The binder covers a surface of a RelE/StbE family addiction module toxin that is formed by a strand near the start of the chain and the helices that follow it. Hydrophobic and charged side chains lie side by side there.

Target sequence: MRRLIWAKAFRRALKRIVKQRPDILPKVEKALRLLAEDPFHPELHSHKLKGQLERMWACSIDYDNRILFMFLKNPDSGADDVLLVSMGTHQEVY

Starting binder, a nanobody: QVQLVESGGGSVQPGGSLRLSCVVSGYTGDIYLAGWFRQVPGKGLEWVSGILGDASATYYADSVKGRFTISQDNAKNTVYLQMNSLKPEDTAMYYCAANPEPPGGGRTQYYWGKGTQVTVSS

Predicted structure:
């Protein structure tokens, strides 16, 4: 499994969103597990962002909500780490 | 150096109870997000329950609501899953996952345990 590295901005976004929408937490935890196992799992609908967000990826938590993430090189492993950068609705993260 | 170790699994008859523990070792500080998952051989991983820091929010899959209770004790760096009214369908390997909060609020990791077996049968 890949390491999931949590940025401070991701933790703040998660706390805010769960407070507003408590029902999202199981979907977030499932997405986190899938990201650690396979960031390209079909259920995640991961896609690479373009333009100024060129190194960023987004995956789906539900209809509206996304996790933004990046791959970080891991010199001690054959698999990259996943940096969780932010999360929120489509309008909040793009 | 951070490790999650589950314990408390075992065999029990239907209607029985078990309490799972997940100890986060190699770390000092609070647990920010923790959860329990389960897996039956040959099937996908199923989310069971989650808890967001200081026990301000707890969440459950519909299949376990009213029977399972998640809790945490930050003084012991431990997450618990109290399982009551157990059914044969609850037979699975149970895994904990946790995100320990870092000193100073920097980057941290989401860690996974190796699992503990729960078997519910007559």
């Amino acid at each position: 499994m890949r390491r999931l590295i949590w940025a401070k901005a991701f933790r703040r976004a998660l706390k805010r969103i769960v407070k507003q929408r408590p029902d999202i937490l199981p979907k977030v935890e499932k997405a986190l597990r899938l990201l650690a196992e396979d960031p390209f799992h079909p259920e995640l609908h991961s896609h690479k962002l373009k333009g100024q967000l060129e190194r960023m990826w987004a995956c789906s938590i539900d209809y509206d909500n996304r996790i933004l993430f990046m791959f970080l090189k891991n010199p001690d492993s054959g698999a990259d780490d996943v940096l969780l950068v932010s999360m929120g609705t489509h309008q909040e993260v793009y | 150096q951070v490790q999650l170790v589950e314990s408390g699994g075992g065999s029990v008859q239907p209607g029985g109870s078990l309490r799972l523990s997940c100890v986060v070792s190699g770390y000092t500080g609070d647990i920010y997000l923790a959860g329990w998952f389960r897996q039956v051989p040959g099937k996908g991983l199923e989310w069971v329950s989650g808890i967001l820091g200081d026990a301000s929010a707890t969440y459950y899959a519909d299949s376990v609501k009213g029977r399972f209770t998640i809790s945490q004790d930050n003084a012991k760096n431990t997450v618990y899953l109290q399982m009551n009214s157990l059914k044969p369908e609850d037979t699975a390997m149970y895994y904990c996952a946790a995100n320990p909060e870092p000193p100073g609020g920097g980057r941290t990791q989401y860690y996974w345990g190796k699992g503990t077996q729960v078997t519910v049968s007559s």

Numbering runs sequentially along each chain, without an antibody scheme. All structures and binding effects are model predictions, and experiments might show otherwise. Mutations are always in the binder, and each variant is compared with the working design, the best so far.

What happens with leucine 33 to valine, leucine 52 to valine and glycine 106 to phenylalanine?

Prediction: The variant scores below the starting design. The model cannot place it reliably, so the cause is unclear. Originally, Leu33 meets target Trp6, Leu25 and Glu29, Leu52 meets target Val18, and the Gly106 backbone hydrogen-bonds to target Arg11.

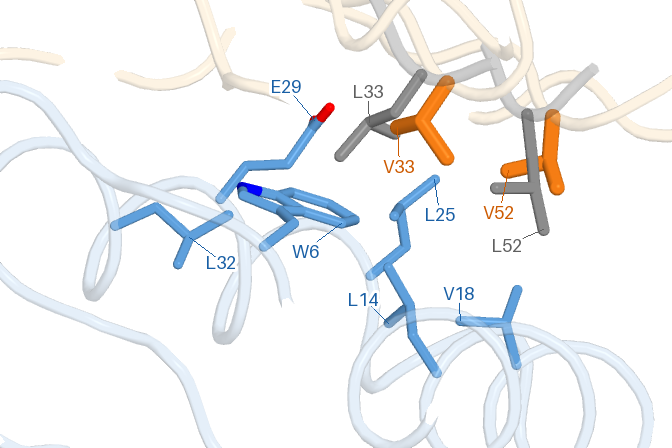
Leucine 33 and leucine 52 to valine near target Trp6, Val18, Leu25 and Glu29, with old side chains gray, new ones orange and target residues blue. The close-ups each come from a single predicted structure, whose polar contacts are dashed; the discussion ignores those that don't recur across predictions.

How does glutamine 109 to glutamate fare?

Prediction: It is expected to enhance affinity. This CDR3 position keeps its contact with target Ile5, and the new negative charge forms a salt bridge with target Arg3, the likely source of the gain. This becomes the working design.

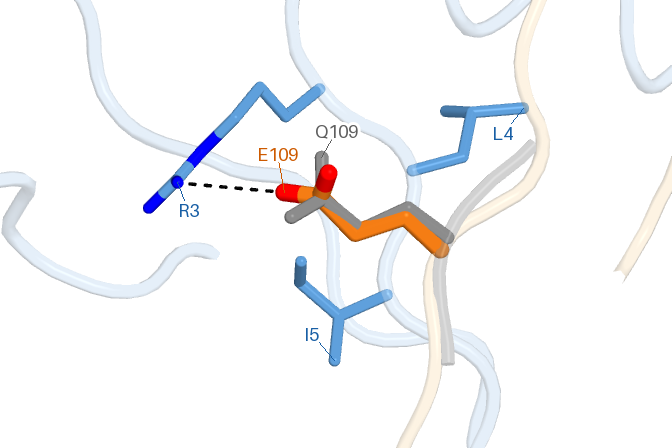
Glutamine 109 to glutamate, with target Arg3, Leu4 and Ile5.

What about tyrosine 32 to glutamine, tyrosine 59 to tryptophan and proline 102 to glutamine?

Prediction: The calculation disfavors the set. Trp59 adds a hydrogen bond to the backbone of target Pro22, but Gln32 loses the ring's contacts with target Trp6 and Lys15, and position 102 leaves target Arg11. The lost packing may outweigh the new bond.

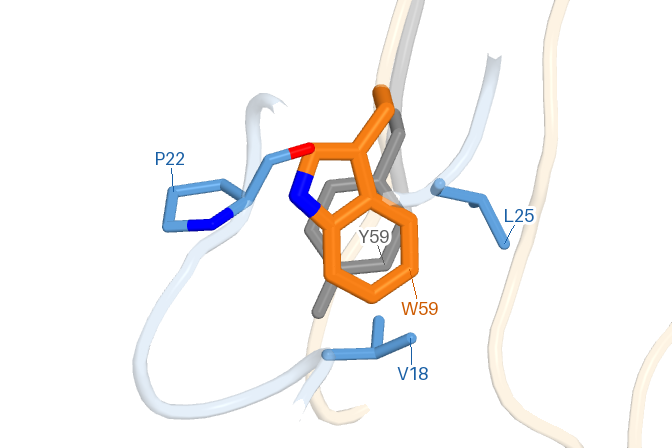
Tyrosine 59 to tryptophan, with target Val18, Pro22 and Leu25.

Does threonine 108 to serine matter?

Prediction: It scores about level with the working design, which is kept. Serine preserves the backbone hydrogen bond with target Trp6 and adds a bond to target Arg11. Threonine's methyl group seems dispensable here.

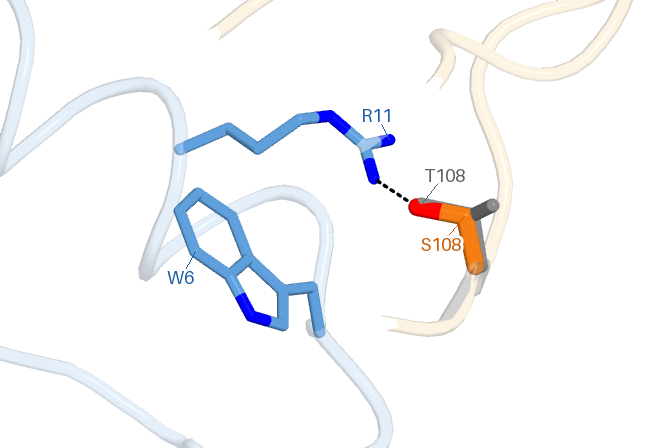
Threonine 108 to serine, with target Trp6 and Arg11.

What follows from tyrosine 32 to phenylalanine with alanine 57 to valine?

Prediction: The pair is expected to help greatly and is carried forward. In CDR1, Phe32 gives up a hydrogen bond to the backbone of target Arg11 but reaches target Leu14. In CDR2, where alanine had no stable contact, Val57 nestles against target Val18, Lys19 and Pro22. Binder Asp54 also gains a salt bridge to Lys19. Better nonpolar packing is a plausible cause, though neither mutation can be credited alone.

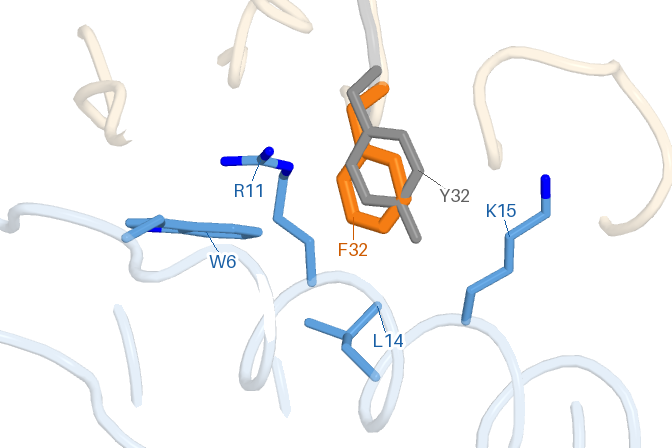
Tyrosine 32 to phenylalanine, with target Trp6, Arg11, Leu14 and Lys15.

What does valine 57 to lysine do?

Prediction: It is expected to reduce affinity sharply. Lysine loses target Val18 and Pro22 and only grazes Lys19. A long, positive side chain probably suits neither the hydrophobic patch nor the neighboring positive charge.

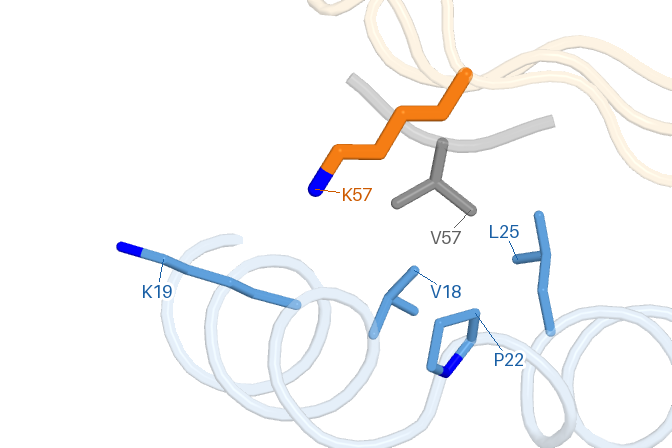
Valine 57 to lysine, with target Val18, Lys19, Pro22 and Leu25.

How do glycine 35 to alanine and threonine 108 to isoleucine compare?

Prediction: Together they score far below the working design. Ala35 presses against target Glu29, which glycine only brushed. Ile108 keeps the backbone bond to target Trp6 and adds contact with it. Crowding at Glu29 or the missing hydroxyl at 108 could be responsible, but the contacts do not settle it.

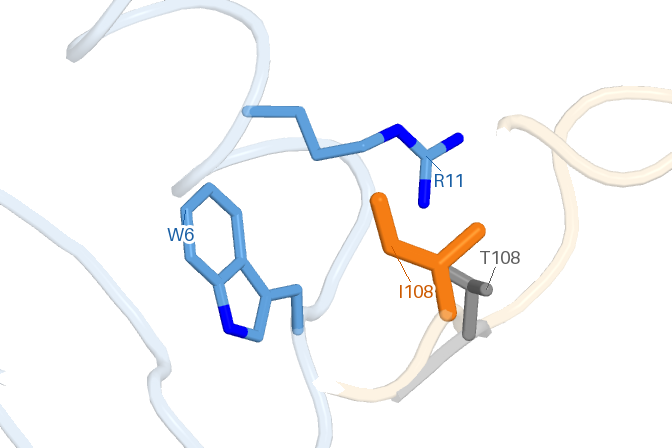
Threonine 108 to isoleucine, with target Trp6 and Arg11.

What comes of tyrosine 59 to histidine, threonine 108 to histidine and tyrosine 110 to valine?

Prediction: This variant is strongly disfavored by the calculation. His59 keeps tyrosine's partners, but His108 loses the backbone bond to target Trp6. Val110 loses the backbone bond to target Leu4, along with the ring's contacts with Trp6, Glu29 and Leu32. CDR3 appears to loosen its hold on the target strand.

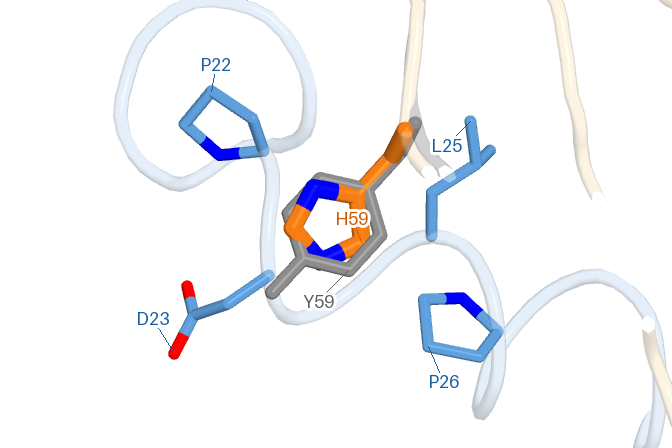
Tyrosine 59 to histidine, with target Pro22, Asp23, Leu25 and Pro26.

What is the effect of threonine 28 to isoleucine, proline 100 to valine and glutamate 109 to glutamine?

Prediction: The set scores above the working design and replaces it. Positions 28 and 100 have no lasting target contact before or after, and Gln109 trades the salt bridge with target Arg3 for contact with Ile5. Binder Arg107 and Thr108 now lean on target Trp6. Replacing proline may let CDR3 settle differently, although no single mutation is isolated.

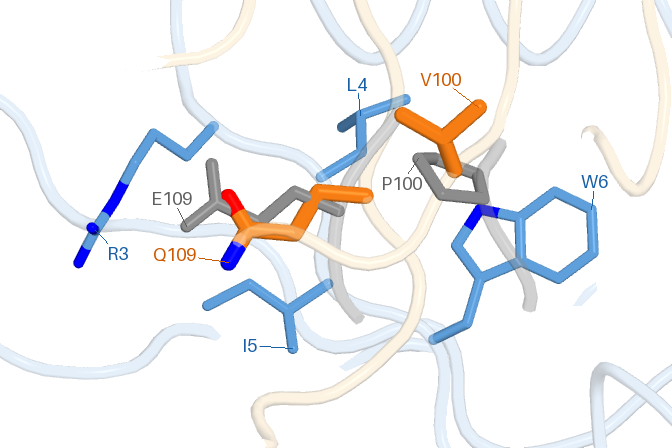
Glutamate 109 to glutamine and proline 100 to valine, with target Arg3, Leu4, Ile5 and Trp6.

How about phenylalanine 32 to tyrosine, asparagine 99 to leucine and threonine 108 to serine?

Prediction: The combination is expected to hurt. Tyr32 hydrogen-bonds to target Arg11 but loses Trp6 and Lys15. Leu99 touches Trp6 as asparagine did, while Ser108 keeps its hydrogen bonds but no longer rests against that ring. Since serine was neutral earlier, the other mutations are likelier causes.

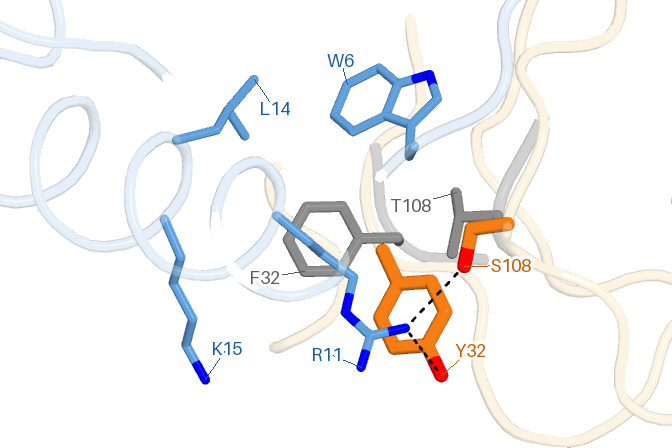
Threonine 108 to serine and phenylalanine 32 to tyrosine, with target Trp6, Arg11, Leu14 and Lys15.

What if tyrosine 59 to histidine is paired with just threonine 108 to histidine?

Prediction: A large drop in affinity is expected, even with binder Tyr110 in place. His59 loses target Leu25. His108 keeps the backbone bond with target Trp6 but loses its packing there and the hydrogen bond to Arg11. Either could contribute.

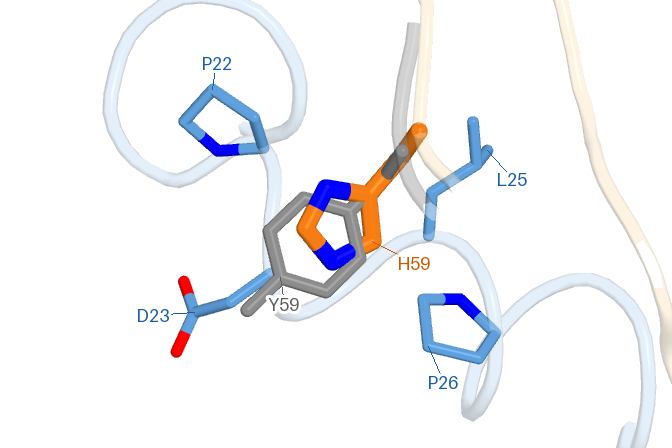
Tyrosine 59 to histidine, with target Pro22, Asp23, Leu25 and Pro26.

And tyrosine 59 to histidine with asparagine 99 to leucine?

Prediction: The calculation heavily disfavors this pair. His59 loses target Asp23 and Pro26, and although Leu99 still meets target Trp6, binder Phe32 no longer does. Every His59 variant has scored far lower, suggesting that the smaller, more polar ring covers this patch poorly, but it never appears alone.

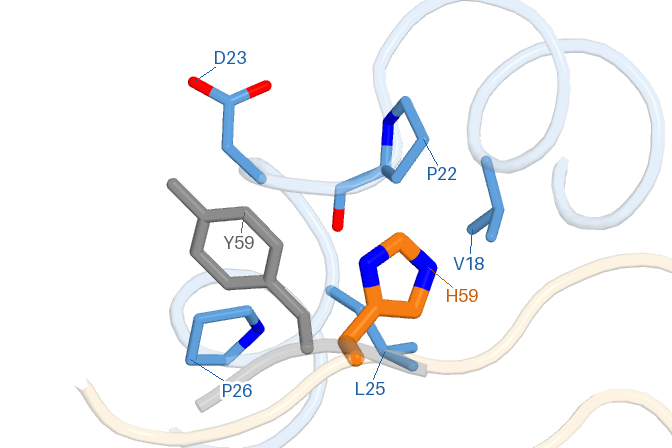
Tyrosine 59 to histidine, with target Val18, Pro22, Asp23, Leu25 and Pro26.

Does tyrosine 110 to phenylalanine make a difference?

Prediction: It is favored by the calculation and becomes the working design. Phenylalanine keeps the backbone bond to target Leu4 and the contacts with Leu4, Leu32, Arg33 and Ala36. The backbone of binder Gly35 gains a hydrogen bond to target Glu29. Tyrosine's hydroxyl had no steady target partner in the preceding design, so removing it may suit this largely nonpolar site.

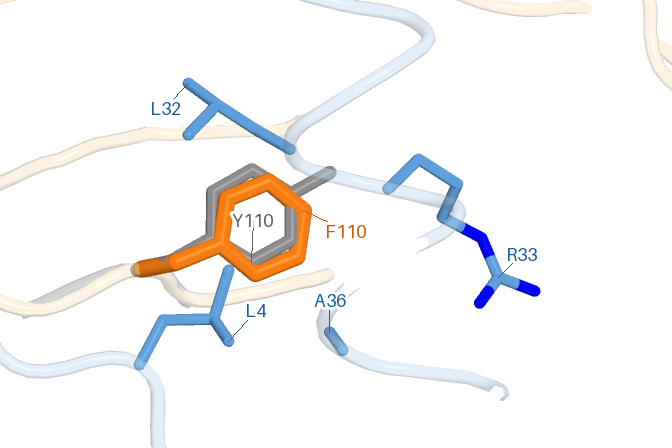
Tyrosine 110 to phenylalanine, with target Leu4, Leu32, Arg33 and Ala36.

Where do serine 56 to glycine, valine 57 to leucine and asparagine 99 to tyrosine lead?

Prediction: The variant scores far lower, and its position on the target is uncertain. Ser56 only skimmed target Lys19, whereas Val57 sat against target Val18, Lys19 and Pro22, and Asn99 against Trp6. The larger replacements may not fit, but no dependable contacts confirm this.

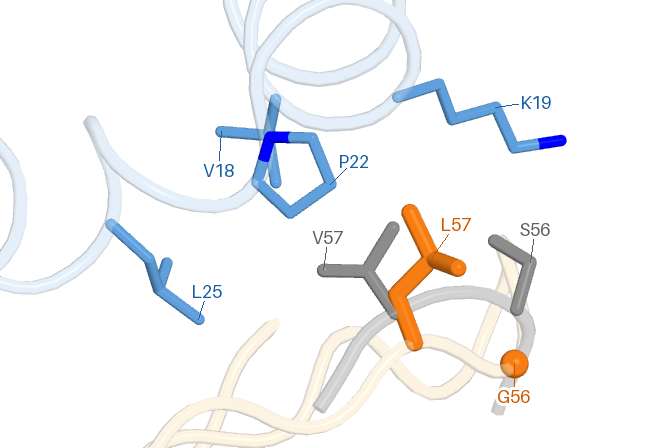
Valine 57 to leucine and serine 56 to glycine, overlaid on the earlier design's pose, with target Val18, Lys19, Pro22 and Leu25.

What results from glycine 35 to asparagine, glycine 50 to threonine and isoleucine 51 to leucine?

Prediction: They are expected to hurt badly, and no reliable binding arrangement emerges. Gly35 had bonded to target Glu29, while Gly50 and Ile51 lightly touched target Leu25 and Glu29. Side chains at the glycine positions may obstruct the helix's close approach.

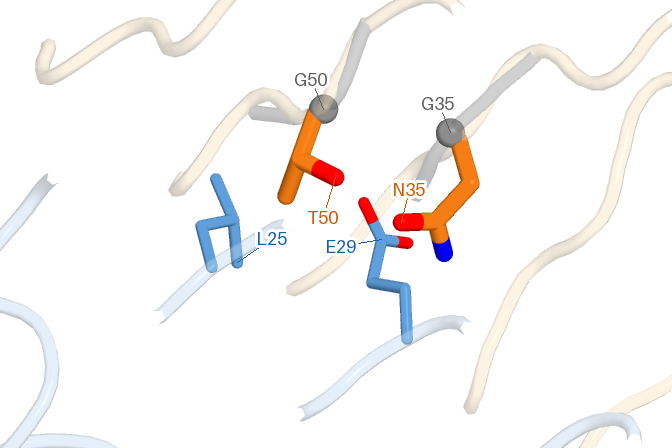
Glycine 35 to asparagine and glycine 50 to threonine, overlaid on the earlier design's pose, with target Leu25 and Glu29.

How does phenylalanine 32 to leucine fare alongside glycine 50 to asparagine?

Prediction: Affinity is expected to fall steeply. Leu32 keeps target Trp6 but loses Arg11 and Lys15. Asn50 pushes against target Leu25, Pro26 and Glu29, the binder shifts, and its Gly35 loses the bond to Glu29. This again suggests crowding, though the lost ring may also matter.

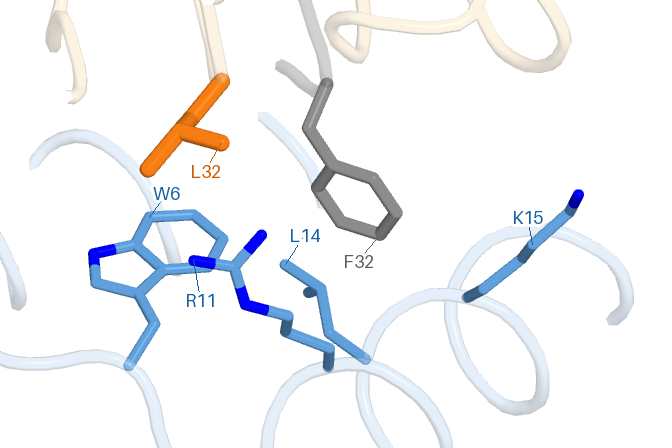
Phenylalanine 32 to leucine, with target Trp6, Arg11, Leu14 and Lys15.

The best design overall carries threonine 28 to isoleucine, tyrosine 32 to phenylalanine, alanine 57 to valine, proline 100 to valine and tyrosine 110 to phenylalanine. It scores far above the start, with a confidently predicted interface.

Final sequence: QVQLVESGGGSVQPGGSLRLSCVVSGYIGDIFLAGWFRQVPGKGLEWVSGILGDASVTYYADSVKGRFTISQDNAKNTVYLQMNSLKPEDTAMYYCAANVEPPGGGRTQFYWGKGTQVTVSS

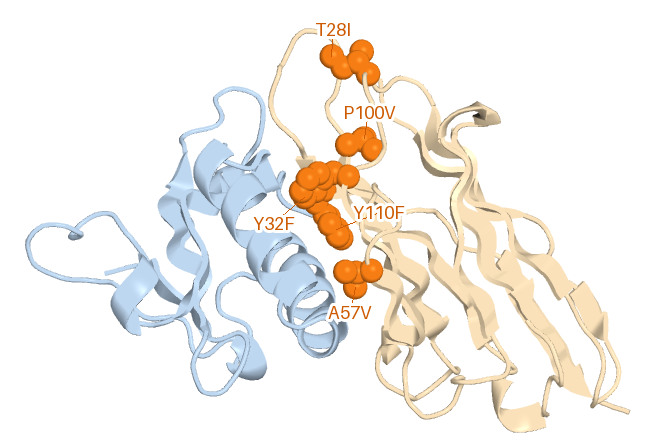
The whole final complex, with the target pale blue, the binder pale orange and side chains that differ from the start as orange spheres.

For this target, the predictions favor a CDR3 whose backbone pairs with target Leu4 and Trp6, with a small hydroxyl-bearing residue at 108 and phenylalanine at 110. A salt bridge from position 109 to target Arg3 appears useful but optional. Along the helices, they favor phenylalanine at 32 beside target Trp6 and Arg11, a compact hydrophobic residue at 57 against Val18 and Pro22, and tyrosine at 59 over Pro22 and Leu25. Binder Asp54 pairs with target Lys15 and Lys19, while framework Phe37, Leu45, Trp47 and Trp112 together cover the area around target Glu29 and Arg33.

The predictions argue against lysine at 57. More tentatively, because these mutations came in combination, they also argue against histidine at 59, bulk at 108, losing the rings at 32 or 110, and replacing glycine at 35 or 50.